The binder, an antibody Fv, covered an arginine-rich surface of a ribbon-helix-helix domain-containing protein from Burkholderiales. This surface ran from a strand across neighboring helices and the short loop between them. All structures and outcomes described here were computed, and none was tested by experiment.

Target sequence: MCEIFIRANAQSYACESRSMRLHGVATSVRLESLFWRVLEDIAARDGMRVAQLIERLYDELVEYRGEAANFTSFLRVCCLRYQMLRADGRISADPGTRVRSLDAADVFEGLAEDLYDPRPLHAAA

Starting design: VH: QVQLQQWGAGLLKPSETLSLTCGVYGESYDRFYLSWVRQPPGKRLEWIGEINFLGETYYHPSLKSRVTISLDMSKNQFSLNLTSVTAADTAVYFCARGRLGPDPEVGPWGQGTLVTVSS VL: DIQMTQSPSFVSASVGDRVTITCRASQGIGKLFAWYQQKPGKAPKLVIYAASRLQSGVPSRFSGSGSGTEFTLTISSLQPEDFATYYCQHNLWDLSFGQGTKLEIK

Co-folded model of the target and the binder:
Amino acid sequence: MCEIFIRANAQSYACESRSMRLHGVATSVRLESLFWRVLEDIAARDGMRVAQLIERLYDELVEYRGEAANFTSFLRVCCLRYQMLRADGRISADPGTRVRSLDAADVFEGLAEDLYDPRPLHAAA
Amino acid sequence: QVQLQQWGAGLLKPSETLSLTCGVYGESYDRFYLSWVRQPPGKRLEWIGEINFLGETYYHPSLKSRVTISLDMSKNQFSLNLTSVTAADTAVYFCARGRLGPDPEVGPWGQGTLVTVSS
Amino acid sequence: DIQMTQSPSFVSASVGDRVTITCRASQGIGKLFAWYQQKPGKAPKLVIYAASRLQSGVPSRFSGSGSGTEFTLTISSLQPEDFATYYCQHNLWDLSFGQGTKLEIK
């Protein structure tokens, strides 16, 4: 039952800390290595280094919600959400399609609201 | 198998604009960035900036006001312009390609161009 | 901006020696770290990426270790062709390099 889980490379869940510039402040972000790899894949798809992606996500989250509470938890959820959307075919398998170019209304069509906030970006402000 | 070749003027007077071009020969640009790095004589390598395959640029903060990097996809070339040069800009300039994503690496590099800013 | 500091600045060693070079980052960079070899008049050549992974075509006598803020390059048995300057580098936001370590043959 658990072989596909317990045979995971132990380094995949070893934590790494990286310094980020969040609103110009050096802040340590600590995530398991596997989450770093997923974030790096997301960033590369959009032509960015992971630090650039994370700094942009921080700014966008603050703009949308007024704050970035639980930011590392937010990043882990982004990784899982990205993989779920890819598995469901809601994000193109084409690596040339930028995540930033996706239409949220199309991507979220038919999904439960408990998974996604239905408010558009400008309405949240 | 990607190869980079670079060219441009190597002797400048103070206040002139440094202009270098790098030709990229080979495979796809997907998930890559193209960088300029310089090395003053006897000194460390200094990153100048980069451009990704989407045309977005990132520059070292100390050079941001003077640097422009451009990409011409039709010619597979990218360029460096550095304005208002001084003797401190004397260096060997390299272009390089970097890989984005998990396990990033940098290479190949261009052959290097010595740029001398006269006094 | 992350400062990369190498030590030592110079190493004088004989063929066959084991050589160790260290690099410190002023802030945590995880494993977004590389070692480069540069010979006079040439472009830098990647030796180690992701802190510990050997670049294709680089001899197995080269090894790298470290994570976070401290990193090490080891050459287990120095060869004549290893005479060069070595640079550490992070690629978190940009490509910042250390000041270099010149490896000379006695």

The prefixes H: and L: mark the binder's heavy and light chains, and residues without a prefix belong to the target. Numbering is sequential along each chain. Each mutant was compared with the parent sequence, the best design up to that point.

## Mutant 1

H:E50F + L:L95D ranked far lower than the starting design. In the parent, H:Glu50 in CDR-H2 formed a salt bridge with Arg49 in the target's interhelical loop, while L:Leu95 in CDR-L3 only grazed that arginine. The mutant could not be placed reliably on the target. Phenylalanine cannot supply the lost negative charge, and the new aspartate apparently did not compensate.

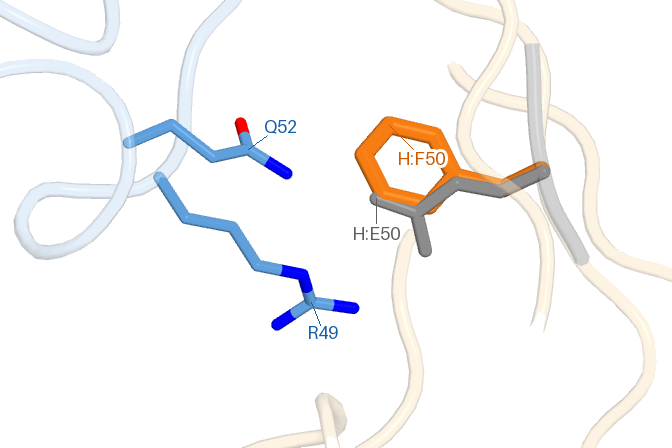
H:E50F is overlaid on the parent's pose near Arg49 and Gln52, with the old side chain gray, the new one orange and target residues blue. Each close-up shows one of several predicted models, with close polar atoms joined by dashes; only those that persist from model to model count as bonds in the text.

## Mutant 2

With H:D30W + L:W93Y, predicted affinity decreased sharply, and no dependable pose emerged. H:Asp30 in CDR-H1 had made no lasting contact. L:Trp93 in CDR-L3 had lain against Met20, Arg21 and Ala51, hydrogen bonding to Glu55 and, through its backbone, to Arg49. Tyrosine's smaller ring may have covered this patch poorly, although the bulky new H:Trp30 could also have interfered.

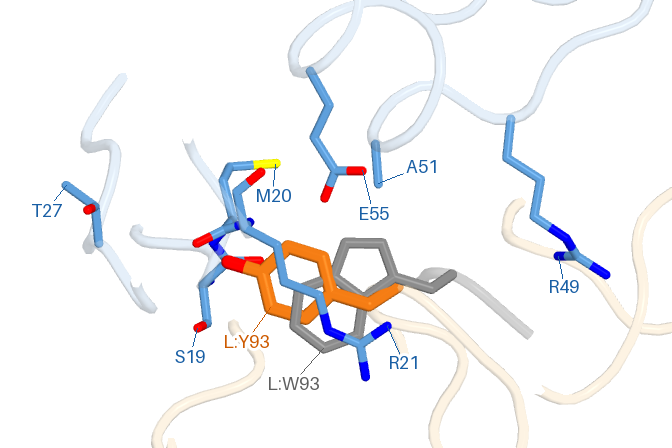
L:W93Y is overlaid on the parent's pose beside Met20, Arg21, Ala51 and Glu55.

## Mutant 3

H:Y33I + H:E50P + H:G101S + L:G28N ranked far lower, with its position on the target uncertain. H:Tyr33 in CDR-H1 had packed against Arg49 and hydrogen bonded to it. H:Gly101 in CDR-H3 had skimmed Glu40 and Ala44, and L:Gly28 in CDR-L1 had paired backbone to backbone with Ser19. Proline removed the charge facing Arg49 and may have distorted the binder's strand, but no single change could be blamed.

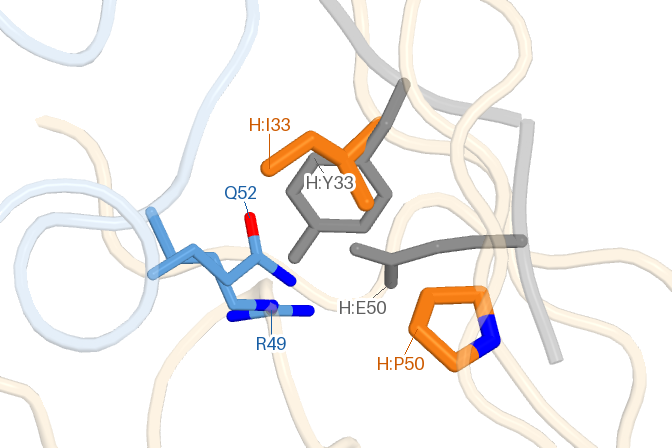
H:Y33I and H:E50P are overlaid on the parent's pose near Arg49 and Gln52.

## Mutant 4

Predicted affinity fell steeply for H:R31M + H:E50W + H:G101A + L:W93M, which found no convincing pose. H:Arg31 in CDR-H1 had formed a salt bridge with Asp41 and rested on Ala44 and Pro95. The mutant gave up the charged partners of both Asp41 and Arg49, exchanged the broad ring of L:Trp93 for a flexible chain, and added a methyl group close to the helix. Any of these might have contributed.

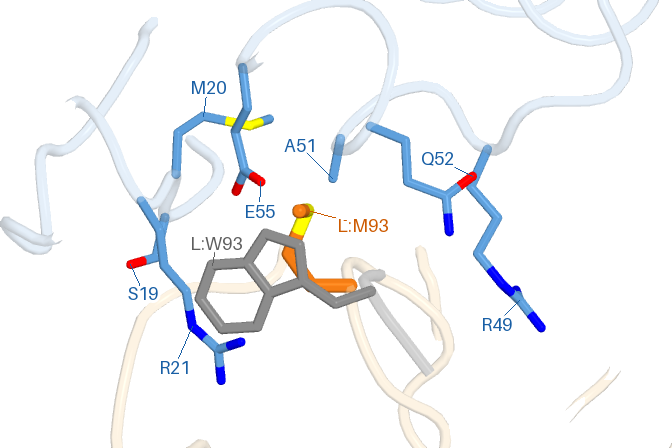
L:W93M is overlaid on the parent's pose near Met20, Arg21, Ala51 and Glu55.

## Mutant 5

H:Y33N + H:L100F also ranked much lower. H:Leu100 in CDR-H3 had fitted against Ala44, Gly47 and Arg49, where the helix turns into the loop. A rigid phenyl ring may have suited this spot poorly, while asparagine at H:33 offered Arg49 little nonpolar surface. Without a reliable pose, these remained inferences.

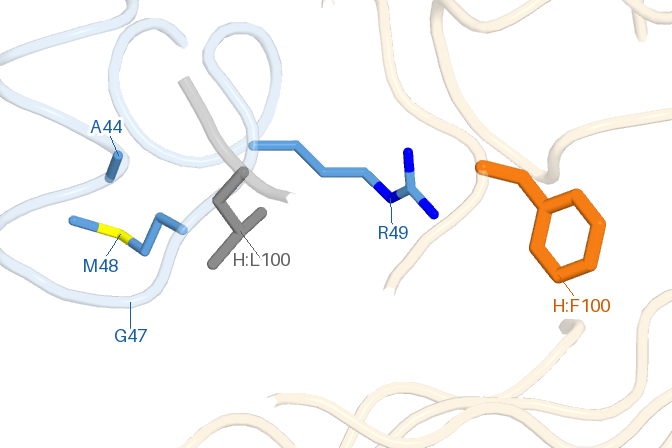
H:L100F is overlaid on the parent's pose against Ala44, Gly47, Met48 and Arg49.

## Mutant 6

For H:D30W + L:W93Q, the decrease in predicted affinity was again large, and the pose was unresolved. Glutamine can hydrogen bond, but lacks the flat face that L:Trp93 had presented to Met20 and Arg21. Because mutant 2 also carried H:D30W, the effects of the two positions could not be separated.

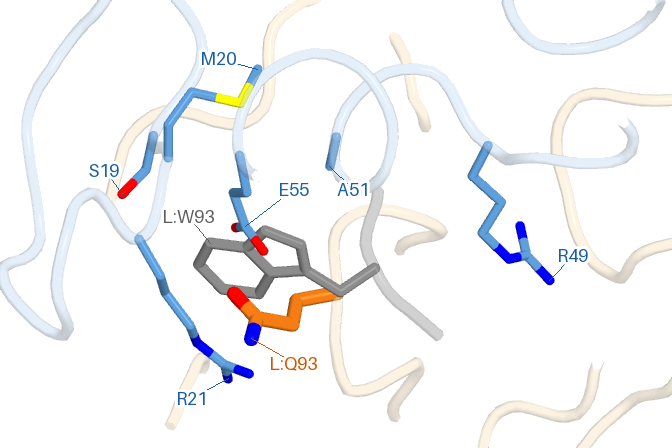
L:W93Q is overlaid on the parent's pose near Met20, Arg21, Ala51 and Glu55.

## Mutant 7

H:Y33D + H:L100I fell far down the ranking and gave no trustworthy pose. Aspartate might seem a natural partner for Arg49, but H:Glu50 already filled that role, and a short, charged side chain could hardly replace the packing of H:Tyr33. Isoleucine branches closer to the backbone than leucine, which may have altered the fit against Gly47 and Arg49.

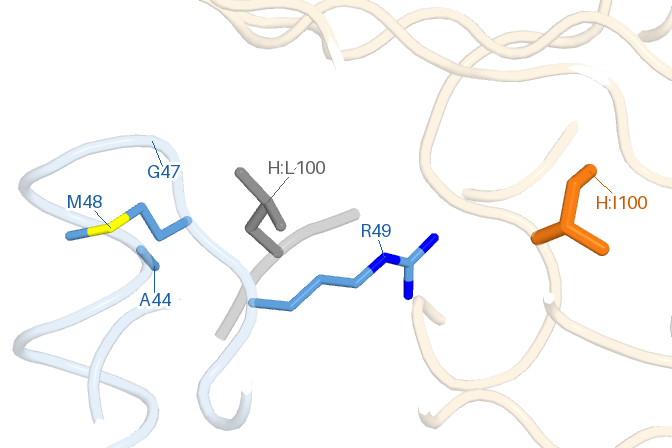
H:L100I is overlaid on the parent's pose against Ala44, Gly47, Met48 and Arg49.

## Mutant 8

H:L54Y + H:Y58Q increased predicted affinity. In CDR-H2, H:Leu54 had packed against Asp46 and Arg98. Tyrosine kept those contacts, extended them to Gly47, and hydrogen bonded to the backbones of Arg45 and Gly96. H:Glu56, already paired with Arg100, gained a salt bridge with Arg98. Meanwhile, H:Gln58 only brushed Arg49 and Gln52, whereas the old tyrosine had packed on Gln52.

A ring tipped with a hydroxyl can both pack and satisfy exposed backbone groups, making H:Tyr54 the likelier source of the gain. Both changes were carried forward.

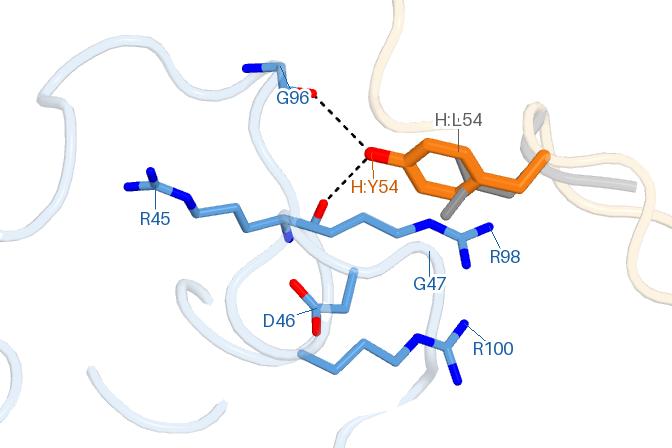
H:L54Y is shown among Arg45, Asp46, Gly47, Gly96 and Arg98.

## Mutant 9

H:L100I + H:D103T ranked far below the new parent. Isoleucine still reached Ala44 and Gly47 but no longer packed on Arg49. Threonine lost the salt bridge that H:Asp103 had made with Arg37. Elsewhere, H:Asn52 stopped packing on Gly47, H:Pro102 left Arg37, and L:Gly30 lost its backbone hydrogen bond with Ser17. Such scattered losses suggested that these CDR-H3 changes had shifted the binder as a whole.

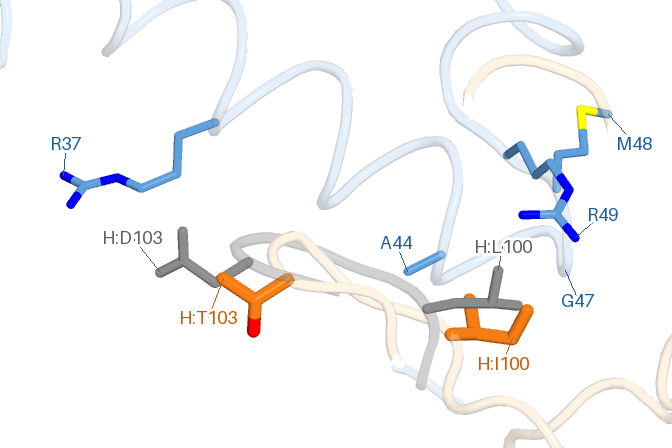
H:L100I and H:D103T are shown with Arg37, Ala44, Gly47 and Arg49.

## Mutant 10

Predicted affinity increased with H:Y33I + H:G55E + L:K31N + L:D94N. In CDR-L1, L:Lys31 had hydrogen bonded through its backbone to Glu16, whereas asparagine bonded to Arg18. Removing a positive charge near that arginine may have helped. H:Arg31 also gained packing against Arg45. Position H:55 made no steady contact before or after, and L:94 stayed at the fringe of Arg49.

H:Ile33 gave up the tyrosine's hydrogen bond and only lightly touched Arg49, so that bond was dispensable in this setting. All four changes entered the parent sequence, with none individually credited.

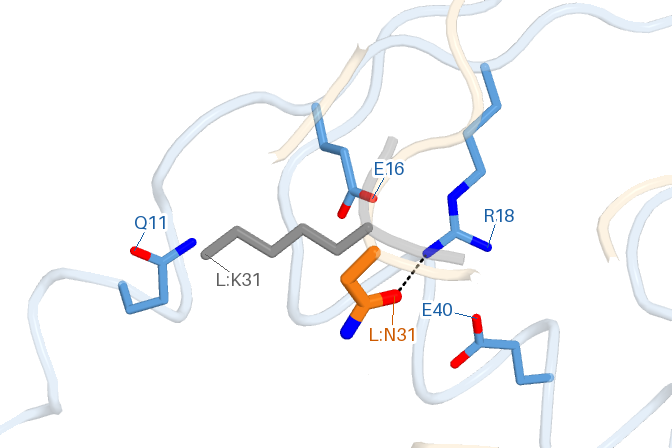
L:K31N is shown near Glu16 and Arg18.

## Mutant 11

L:N94T + L:L95I left predicted affinity essentially unchanged. Both CDR-L3 positions made only glancing contact with Arg49 before and after, which may explain their tolerance of similarly sized replacements. The parent sequence was kept.

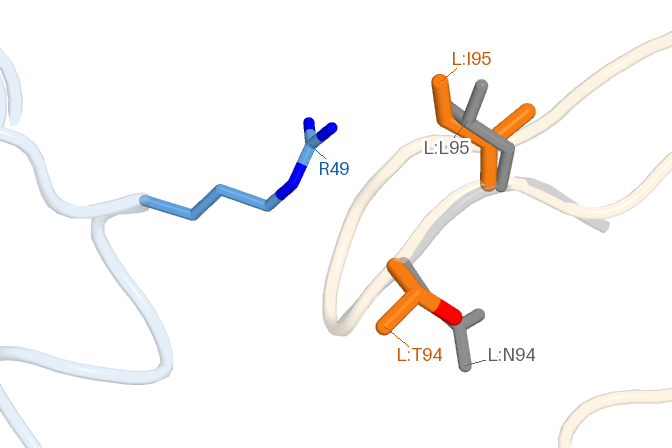
L:N94T and L:L95I are shown beside Arg49.

## Mutant 12

H:E56Y + L:W93D ranked much lower. Tyrosine hydrogen bonded to Arg98 and Arg100 and packed on the latter, but could not reproduce the glutamate's salt bridges. In this parent, L:Trp93 lay against Ser19 and Arg21 and hydrogen bonded to the Ser19 backbone. Aspartate lost that hold, merely brushing Arg49 and Ala51, and the bond from L:Asn31 to Arg18 also disappeared. Both chains had thus given up favorable interactions.

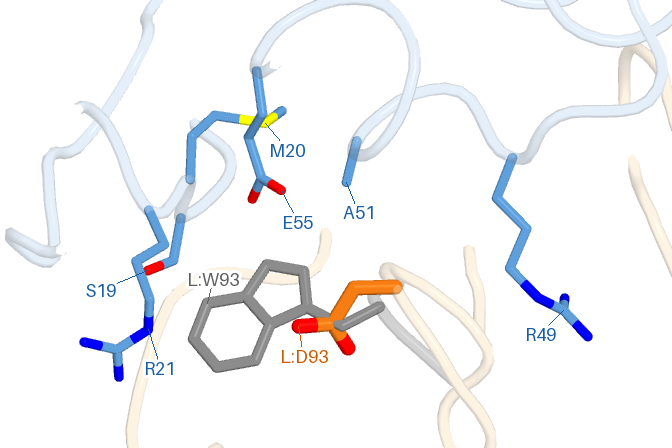
L:W93D is shown with Ser19, Arg21, Arg49 and Ala51.

## Mutant 13

H:F53I + H:G107D raised predicted affinity. H:Phe53 in CDR-H2 had packed on Gly47, whereas isoleucine made no persistent contact. Position H:107 in CDR-H3 had no steady target contact as either glycine or aspartate. The contacts did not explain the gain, though an effect on loop shape or overall charge was possible. Both changes were carried forward.

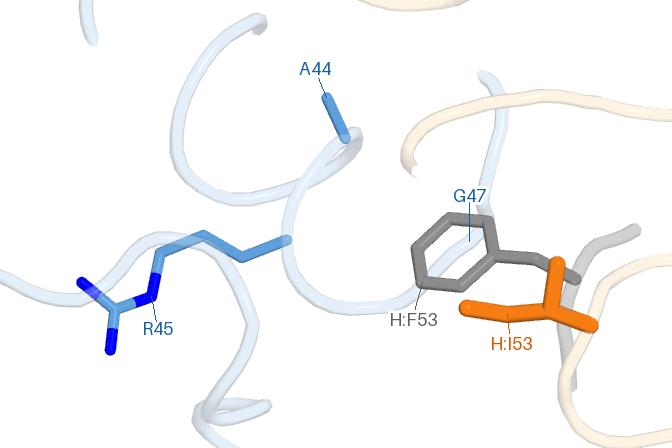
H:F53I is shown near Ala44, Arg45 and Gly47.

## Mutant 14

A large drop in predicted affinity followed H:P102G + L:L95F. Old and new residues alike made only marginal contact, with Glu40 at H:102 and Arg49 at L:95. However, L:Trp93 lost its hydrogen bond to the Ser19 backbone. Glycine may have loosened CDR-H3, or the larger phenylalanine may have disturbed CDR-L3.

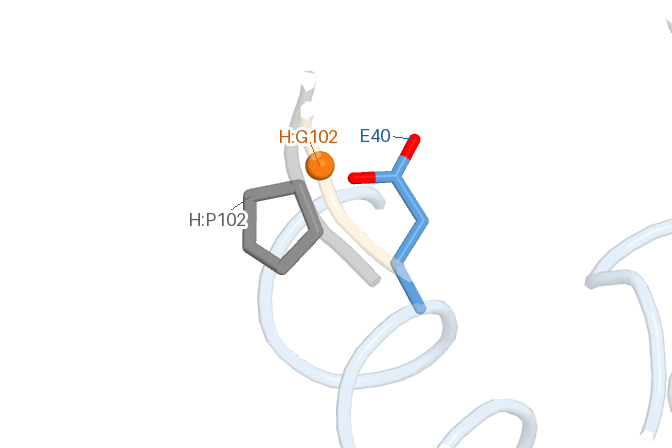
H:P102G is shown beside Glu40.

## Mutant 15

H:L100V + L:L95I ranked lower. In the parent, H:Leu100 spanned Ala44, Gly47, Met48 and Arg49, but the shorter valine packed only on Ala44. H:Asn52 lost its packing on Gly47, and L:Arg53 came close to the like-charged Arg37. L:Ile95 still only grazed Arg49 and had been tolerated in mutant 11, so the valine was the more probable cause.

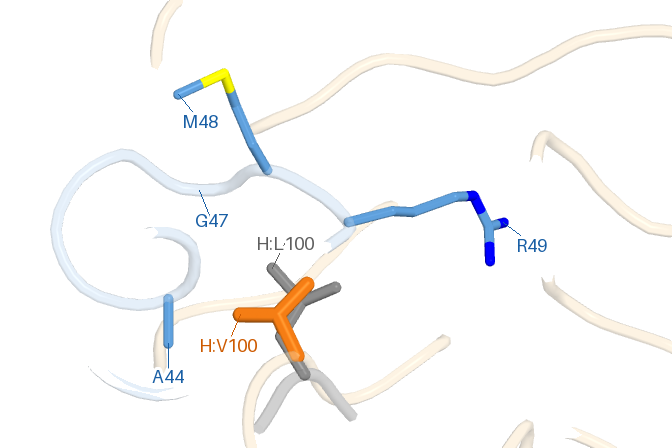
H:L100V is shown with Ala44, Gly47, Met48 and Arg49.

## Mutant 16

H:I33V + H:N52A + H:Y54R + L:I29V decreased predicted affinity greatly, leaving no credible pose. In this parent, H:Ile33 packed on Arg49, H:Asn52 hydrogen bonded to the Gly47 backbone, and L:Ile29 skimmed Ser17 and Arg18. Alanine could not make that side-chain bond, and both valines offered less surface. Arginine at H:54 would also have brought positive charge close to Arg98, a plausible source of repulsion.

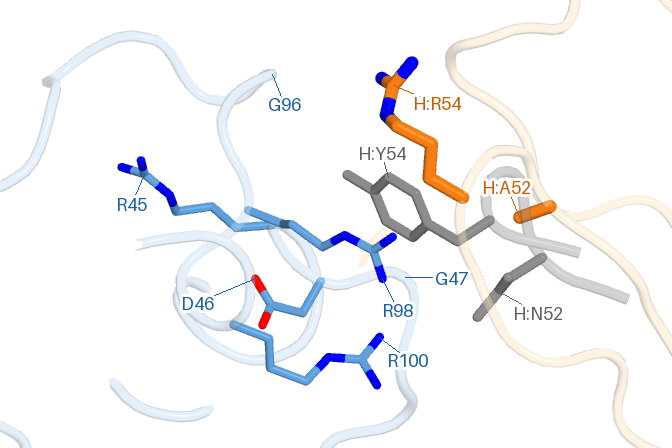
H:Y54R and H:N52A are overlaid on the parent's pose near Arg45, Asp46, Gly47 and Arg98.

## Mutant 17

H:E50W + H:Y54S ranked far lower and could not be positioned with confidence. Tryptophan removed the salt bridge with Arg49. Serine retained a hydroxyl, but was probably too short to reach the Arg45 backbone or cover Asp46, Gly47 and Arg98 as tyrosine had.

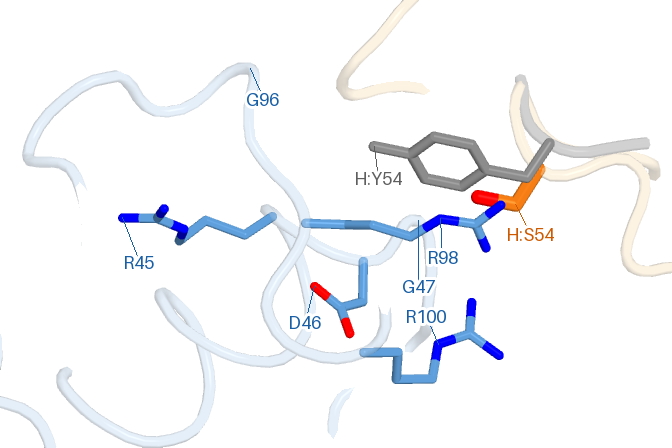
H:Y54S is overlaid on the parent's pose near Arg45, Asp46, Gly47 and Arg98.

## The final design

Mutant 13 was the best design overall. It ranked far higher than the start and had a confidently predicted interface. It carried H:Y33I + H:F53I + H:L54Y + H:G55E + H:Y58Q + H:G107D + L:K31N + L:D94N.

Final design: VH: QVQLQQWGAGLLKPSETLSLTCGVYGESYDRFILSWVRQPPGKRLEWIGEINIYEETQYHPSLKSRVTISLDMSKNQFSLNLTSVTAADTAVYFCARGRLGPDPEVDPWGQGTLVTVSS VL: DIQMTQSPSFVSASVGDRVTITCRASQGIGNLFAWYQQKPGKAPKLVIYAASRLQSGVPSRFSGSGSGTEFTLTISSLQPEDFATYYCQHNLWNLSFGQGTKLEIK

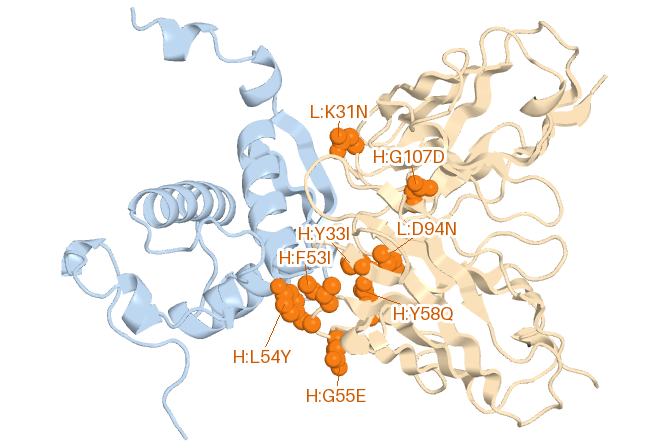
The final complex is shown with the target pale blue, the binder pale orange and the side chains that differ from the start as orange spheres.

## What the target favored

The predictions favored a binder that surrounded Arg49, with an acid at H:50, a backbone hydrogen bond from L:Asn91, and nonpolar packing from H:33 and H:100. Leucine suited H:100 best, since every mutant carrying phenylalanine, isoleucine or valine there ranked lower.

Around that center, they favored tyrosine at H:54 and asparagine at H:52 to meet the exposed backbone of Arg45 and Gly47. Complementary charges flanked these, with H:Arg31 facing Asp41 and H:Glu56 facing Arg100. Along the strand, the preferred design kept tryptophan at L:93 against Ser19 and Arg21, L:Gln27 and L:Gly28 bonded to Ser19, and L:Leu32 and L:Leu92 on Arg18.

Changes to avoid, by these predictions, included removing the acid at H:50 or H:56, shrinking L:Trp93, placing a small or positive residue at H:54, and altering H:Pro102 or H:Asp103. Conservative changes at L:94 and L:95 were tolerated. Because every mutant combined changes, these preferences were inferred from recurring patterns and modelled contacts.